# Designing a minibinder against a histidine phosphatase family protein

The site on this histidine phosphatase family protein, from the PVC group, posed a mixed chemical problem: strand edges that needed backbone hydrogen bonds, hydrophobic side chains that needed cover, and charged groups around the rim. All structures and outcomes here are computed predictions, untested by experiment.

Target sequence: MRHGETAWARDKKHTGLTDIPLTEQGESQAASLGKRLESLSFKHVFSSPLKRAYDTCSICGYNPQVDKDLLEWDYGAYEGLTSAEIHETNPKWNIFTHGAPNGESTEAVVKRATRFLKKVERLEGKIAVFSSGHFSRVFATCWLKLPIENGRRFSLATASLSILGYEHGEGALKLWNDISHLKRGR

Starting binder sequence: DDDDDDDELLEAFLKAINEDDDDDPIVFLFVADGDDDDDDEEARRFNREFNRYLRDIYLRRRRQ

Backbone model:
Amino acid sequence: MRHGETAWARDKKHTGLTDIPLTEQGESQAASLGKRLESLSFKHVFSSPLKRAYDTCSICGYNPQVDKDLLEWDYGAYEGLTSAEIHETNPKWNIFTHGAPNGESTEAVVKRATRFLKKVERLEGKIAVFSSGHFSRVFATCWLKLPIENGRRFSLATASLSILGYEHGEGALKLWNDISHLKRGR
Amino acid sequence: DDDDDDDELLEAFLKAINEDDDDDPIVFLFVADGDDDDDDEEARRFNREFNRYLRDIYLRRRRQ
Repeated sequence: MRHGETAWARDKKHTGLTDIPLTEQGESQAASLGKRLESLSFKHVFSSPLKRAYDTCSICGYNPQVDKDLLEWDYGAYEGLTSAEIHETNPKWNIFTHGAPNGESTEAVVKRATRFLKKVERLEGKIAVFSSGHFSRVFATCWLKLPIENGRRFSLATASLSILGYEHGEGALKLWNDISHLKRGR
Repeated sequence: DDDDDDDELLEAFLKAINEDDDDDPIVFLFVADGDDDDDDEEARRFNREFNRYLRDIYLRRRRQ
């Protein structure tokens, strides 16, 4: 059954450092993304070392530089839990405000996102980055020079594409959470 | 039938980028594993509204 690829996907469990591979549908999604972008030439390609990110990159046809700063948020004690389960004991928990117990603090994730930002802002041209949802939302807040708490507003779906660029010399979102390459029969 | 052309938005943006000779970096951020937090309706609304706004800008530019 395609939609039951894992209990984690169906149950919306926090998947941080647990190195869960792509499903067949995940591989198909990655191929659709790669085909959509085949007309582009990326001067630099970076990927998280997590298999689901690295394999997405490889299926798209790229050979990335692996960068550990692109790892998903280490959820610590909350790894494998749903938001509902977490809220049973901490009803106001939000990762962008509270971080994860026995995992990464908000300061720790901002630090490595800022480190990666400084790396890429020195580069030129089109840069491809393959990472995970919560890290990517933090990275976007850094790009926009917003407090990390704003990351809550920037939802990201699996296999989505977002584009960060500049407008009048200021960091800007050019595209956010686009999944158009995944739609069928439309 | 409403022609909701998400493909048109991406293609229009890619065309605009390829025509722009700017030295500034452009980061294409691909998320292998999203976070579908059902408790964050504000983020879902933002995403829908923001992409609708971008669609209007890039499709309007294309008509000019």

The 64-residue binder laid a strand, residues 26 to 31, between the target strands carrying Val129 and Ser162. Acidic loops joined it to a first helix against the target's Arg36 and Leu40, and a second along the target's Leu173 to Asn177. This was the initial working design.

1. Phenylalanine in place of Leu9, valine in place of Ile26 and histidine in place of Arg44 in the binder left predicted binding about as it was. Val26 kept the backbone hydrogen bonds to the target's Gly125 and Ile127, and Phe9, like the leucine, only grazed target Leu175. His44 settled against target Ser155, but the set brought no net benefit and was dropped.

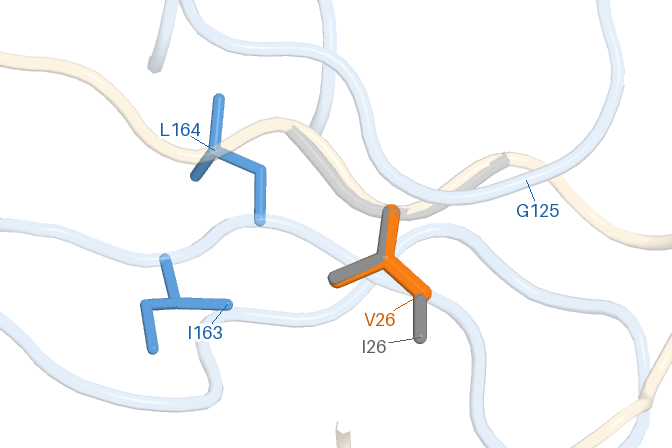
Valine (orange) in place of Ile26 (gray), with target Gly125, Ile163 and Leu164 in blue. Each close-up shows one of several predicted models, with close polar atoms joined by dashes; the text follows the consensus of the predictions, so the two can differ.

2. The variant with alanine in place of Val31 kept its predicted affinity. The smaller side chain gave up packing against the target's Ser132 and Leu156, while the backbone stayed bonded to target Ala159 and Ser160. Strand pairing probably mattered more here than side-chain bulk. Valine was retained.

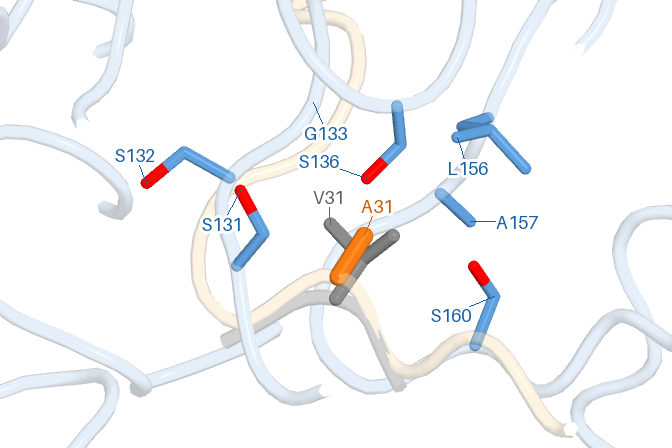
Alanine in place of Val31, near target Ser132, Leu156 and Ser160.

3. Substituting isoleucine in place of Val27 and glutamate in place of Asp33 was neutral for computed affinity. Isoleucine's extra carbon reached the target's Val120 and Leu164. Glu33 kept the salt bridge to target Arg52 and escaped the like charge of target Glu72, but lost the hydrogen bond to target Ser132. Gains and losses may have cancelled, and the working design stood.

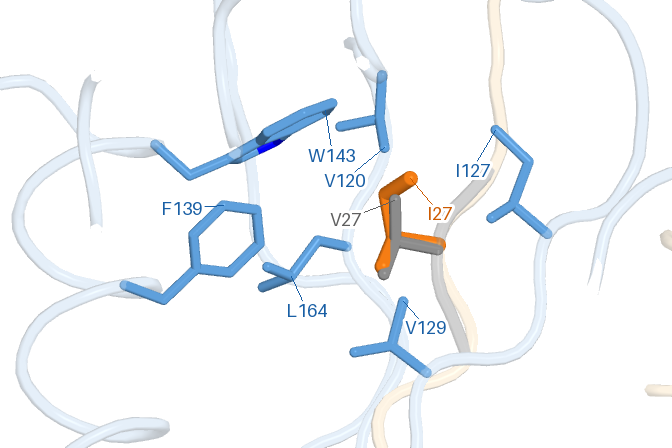
Isoleucine in place of Val27, among target Val120, Ile127, Val129, Trp143 and Leu164.

4. At the start of the binder's strand, leucine in place of Ile26 left modelled binding essentially unchanged. Like isoleucine and valine before it, leucine engaged the target's Gly125 and Ile127 through its backbone, which would explain the indifference to side-chain shape. It was not kept.

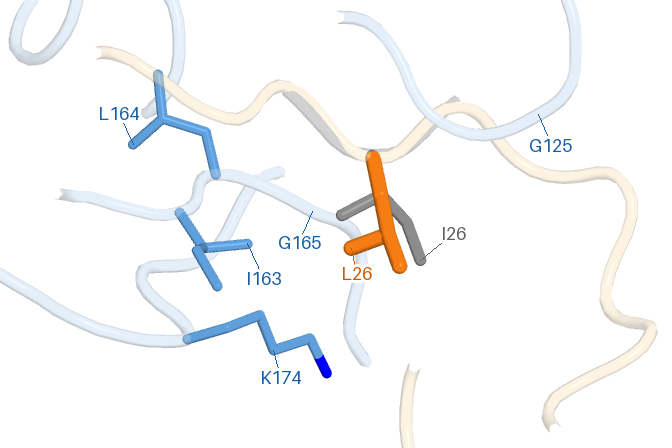
Leucine in place of Ile26, near target Gly125, Ile163 and Leu164.

5. The design with glutamate in place of Asp36 held about the same predicted affinity. The aspartate had only brushed the target's Lys12, Leu156 and Ala157, and the longer acid merely brushed that lysine. With little apparently at stake, the working design stayed as it was.

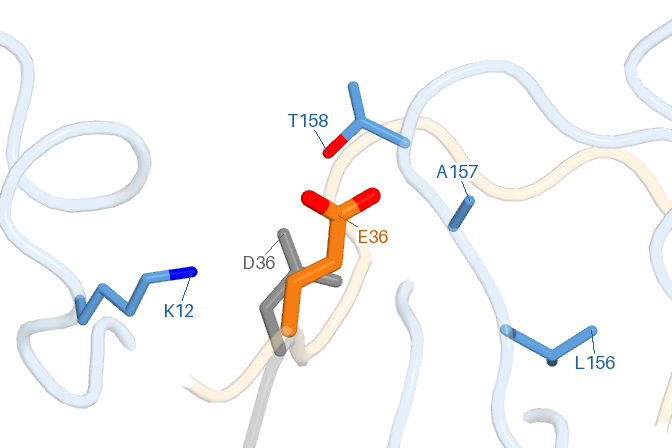
Glutamate in place of Asp36, near target Lys12, Leu156 and Ala157.

6. Proline in place of Asp40 was a neutral substitution for predicted affinity. It removed the packing and salt bridge with the target's Arg152 and found no lasting partner of its own. That ion pair seemed dispensable, as they often are when water competes for the charges. Aspartate remained.

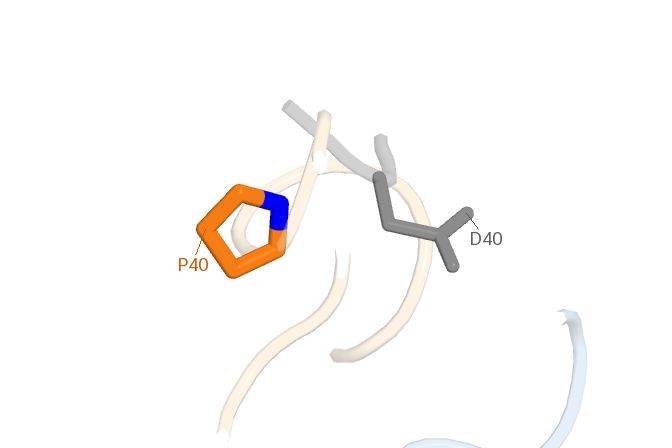
Proline in place of Asp40, with the old binder overlaid on the new pose and no target residue near enough to draw.

7. Arginine in place of Leu29 and asparagine in place of Glu42 in the binder weakened predicted binding. Leu29 had rested against the target's Val129, Ser136 and Ser162, and Glu42 had paired with target Arg153. The new complex could not be modelled reliably, so its contacts were unknown. Burying a charge at position 29 was a plausible cause, though the substitutions were not separated. Both were discarded.

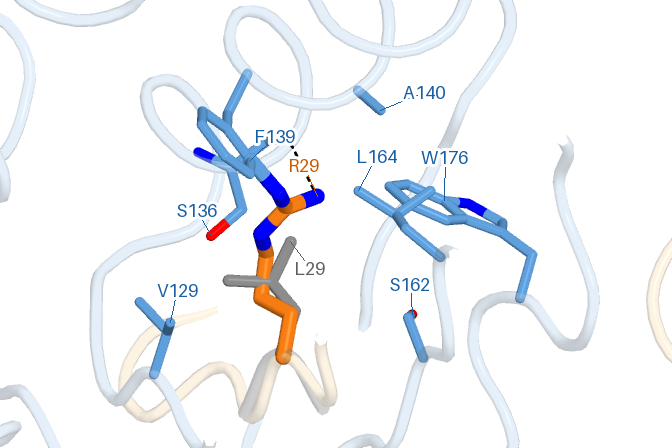
Arginine in place of Leu29, among target Val129, Ser136, Phe139 and Ser162.

8. The variant with glutamine in place of Asn47 gained predicted affinity. Asparagine had simply leaned on the target's Asn177. Glutamine, a methylene longer, also hydrogen-bonded to that residue and to the backbone of target Trp176. The added reach apparently outweighed losses elsewhere, including the bond from binder Asn51 to the same tryptophan. This became the working design.

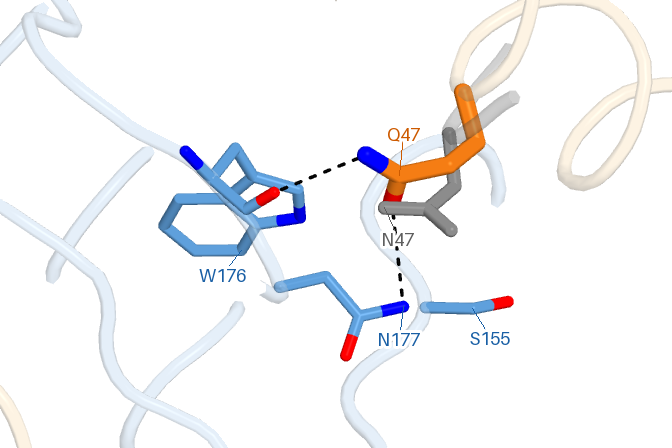
Glutamine in place of Asn47, beside target Ser155, Trp176 and Asn177.

9. Substituting isoleucine in place of Val27 and alanine in place of Phe30 enhanced computed affinity. Ile27 again added the target's Val120 and Leu164 to its contacts with Ile127, Val129 and Trp143. Ala30 kept the strand pairing and touched target Phe130, but surrendered the ring's other contacts, including target Leu33, Leu37 and Leu161. Lost packing did not readily explain a gain, and Ile27 had been part of a neutral pair in design 3, so neither could be credited alone. Both were carried forward.

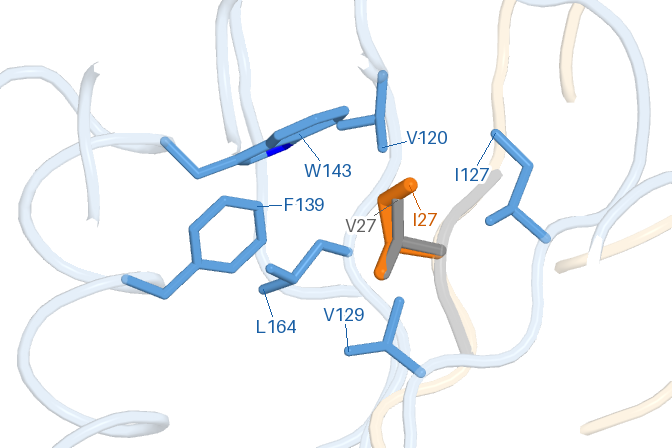
Isoleucine in place of Val27, surrounded by target Val120, Ile127, Trp143 and Leu164.

10. In the binder's loop after the strand, glutamate in place of Asp37 left predicted binding much the same. A glancing contact with the target's Ser83 gave way to equally faint ones with its Arg2 and Lys12. Binder Asp39 picked up a salt bridge to target Arg137 without evident benefit, and the substitution was set aside.

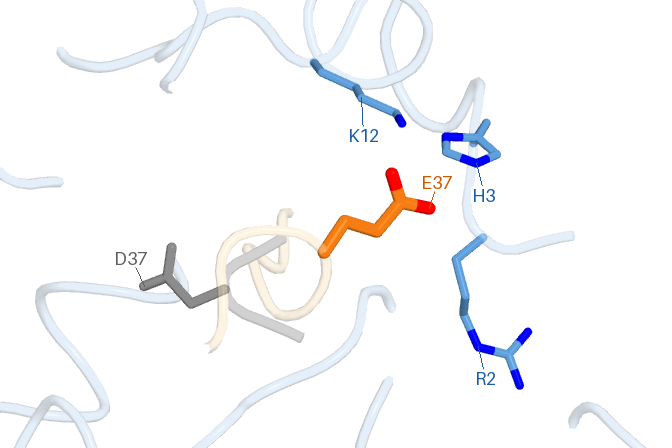
Glutamate in place of Asp37, near target Arg2, His3 and Lys12, with the old binder overlaid on the new pose.

11. The design with leucine in place of Ala30, alanine in place of Phe46 and threonine in place of Ile57 lost predicted affinity. Leu30 regained packing against the target's Leu33, Leu37 and Leu161, whereas Ala46 lost the ring's hold on target Arg153 and Phe154. Position 57 made no stable contact either way. The missing ring, renewed bulk at position 30 or lost salt bridges to target Arg152 and Arg153 could each have contributed. None of the substitutions was kept.

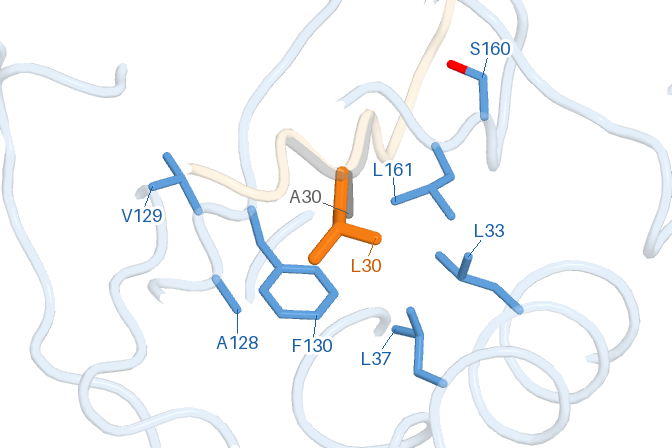
Leucine in place of Ala30, among target Leu33, Leu37, Phe130 and Leu161.

12. Substituting phenylalanine in place of Gly34 and threonine in place of Gln47 sharply reduced predicted affinity. Gly34 had made a backbone hydrogen bond to the target's Thr158, and Gln47 had bonded to target Trp176 and Asn177. No dependable structure emerged for the variant. A ring might not fit where glycine sat, and threonine might fall short of glutamine's partners, but both ideas remained inferences. The working design was unchanged.

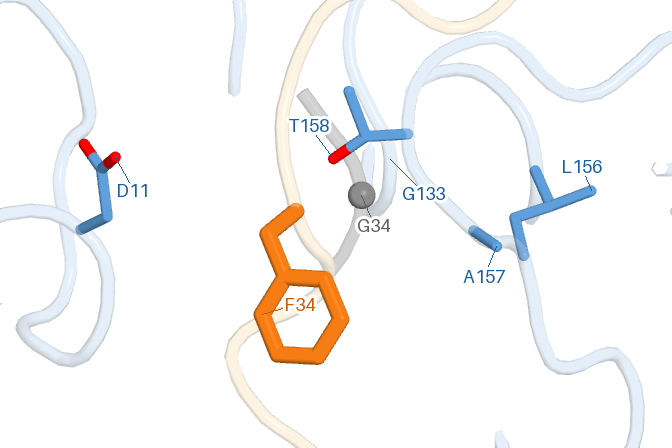
Phenylalanine in place of Gly34, near target Leu156, Ala157 and Thr158.

13. In the binder's loop before the strand, proline in place of Asp23 left computed binding about level. It removed a negative charge beside the target's Glu124, still rested against that residue, and added a backbone hydrogen bond to target Gly125. The repulsion had presumably cost little, and the design was not adopted.

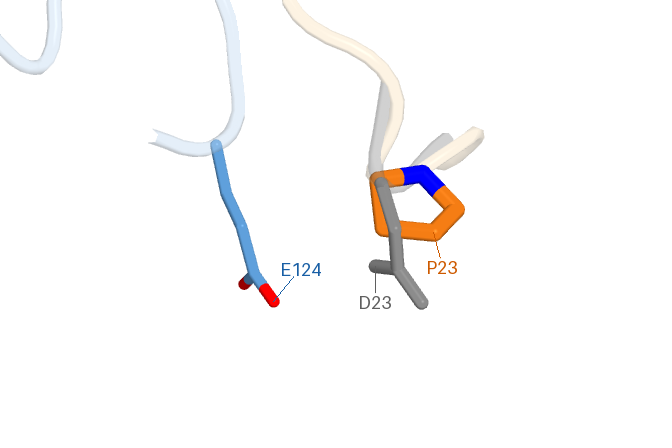
Proline in place of Asp23, beside target Glu124.

14. The variant with glutamate in place of both Asp36 and Asp37, and methionine in place of Arg55, gained predicted affinity. Arg55 had had no regular partner, whereas methionine laid its flexible, nonpolar chain on the target's Leu175. Binder Asn51 and Leu54 also gained contacts along that stretch of the target. The glutamates hardly touched the target and had each been neutral alone, so methionine was the likeliest contributor, though it was never tried singly. All three entered the working design.

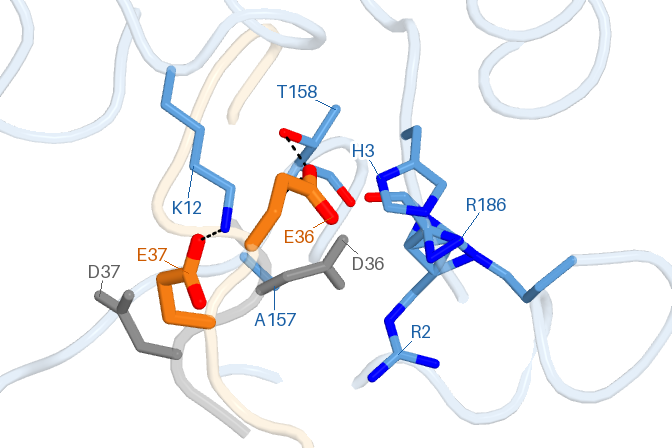
Glutamates in place of Asp36 and Asp37, near target Arg2, Lys12 and Ala157, with the old binder overlaid on the new pose.

15. Alanine in place of Phe28 was a neutral substitution for modelled affinity. It kept the backbone pairing and the contact with the target's Phe42, but no longer reached target Leu40, Lys126, Leu161 or Ile163. The binder's first helix made new contacts with target Ser39 and Leu40, perhaps compensating. Phenylalanine stayed.

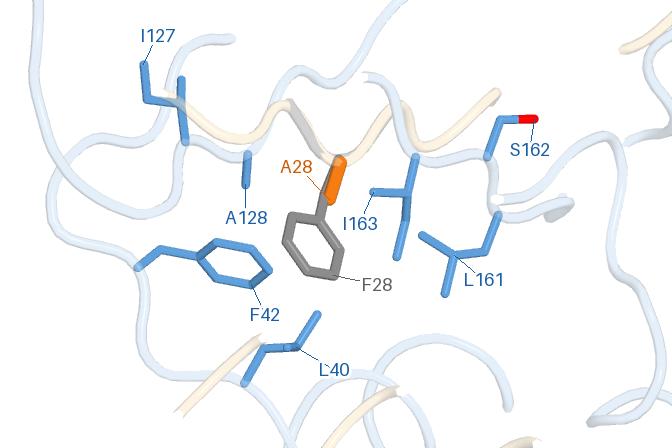
Alanine in place of Phe28, among target Leu40, Phe42, Leu161 and Ile163.

16. Serine in place of Asp1, glutamate in place of Asp3, proline in place of Asp23 and arginine in place of Ile57 in the binder strengthened predicted binding. Ser1 and Glu3 made no persistent contact, and Pro23 again removed the like charge near the target's Glu124. Where isoleucine had been idle, Arg57 lay against target Glu167 and formed a salt bridge. Since proline alone had been neutral earlier, that bridge was the most plausible explanation, although no variant isolated it. All four were kept.

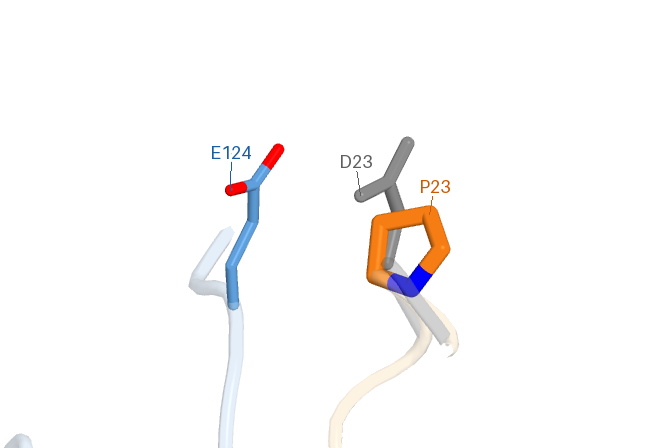
Proline in place of Asp23, next to target Glu124.

Design 16 was the best overall, with a confidently modelled interface and a large predicted improvement over the start.

Final binder sequence: SDEDDDDELLEAFLKAINEDDDPDPIIFLAVADGDEEDDDEEARRFQREFNRYLMDRYLRRRRQ

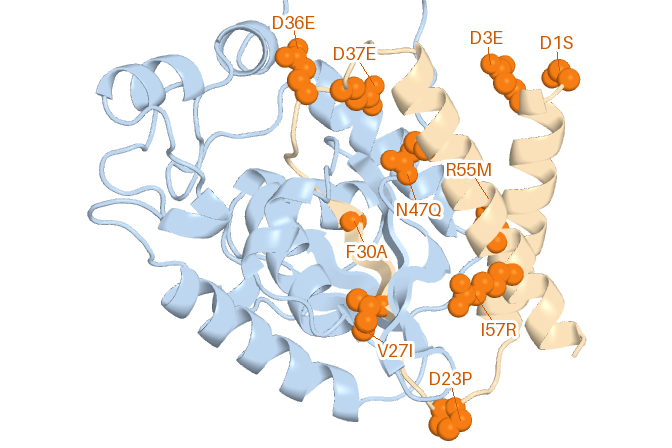
The final complex, with the target pale blue, the binder pale orange and the side chains that differ from the start as orange spheres.

Taken together, the predictions favored a binder strand paired on both edges, with the target's Gly125 to Ser131 on one side and its Ala159 to Leu164 on the other. The best version combined aliphatic side chains at binder positions 27 and 29 with alanine at 30. Filling every hydrophobic space seemed unnecessary: alanine was tolerated at 28 or 31, and position 26 accepted each aliphatic residue tried.

On the binder's second helix, the predictions favored a long amide at 47 to reach the backbone of target Trp176, nonpolar residues at 50, 54 and 55 over target Leu173 and Leu175, and arginines at 57 and 61 facing target Glu167. The first helix supplied acids at 7 and 11 for target Arg36, and leucine at 14 for target Leu40. Binder Asp33 and Asp35 paired with target Arg52 and Arg137, while lengthening or removing other loop acids individually did little.

The predictions disfavored designs with a charge at binder position 29, a bulky ring at 34 together with a short side chain at 47, or leucine at 30 together with loss of the ring at 46. Each warning came from combined substitutions, so it applies most securely to the combination tried.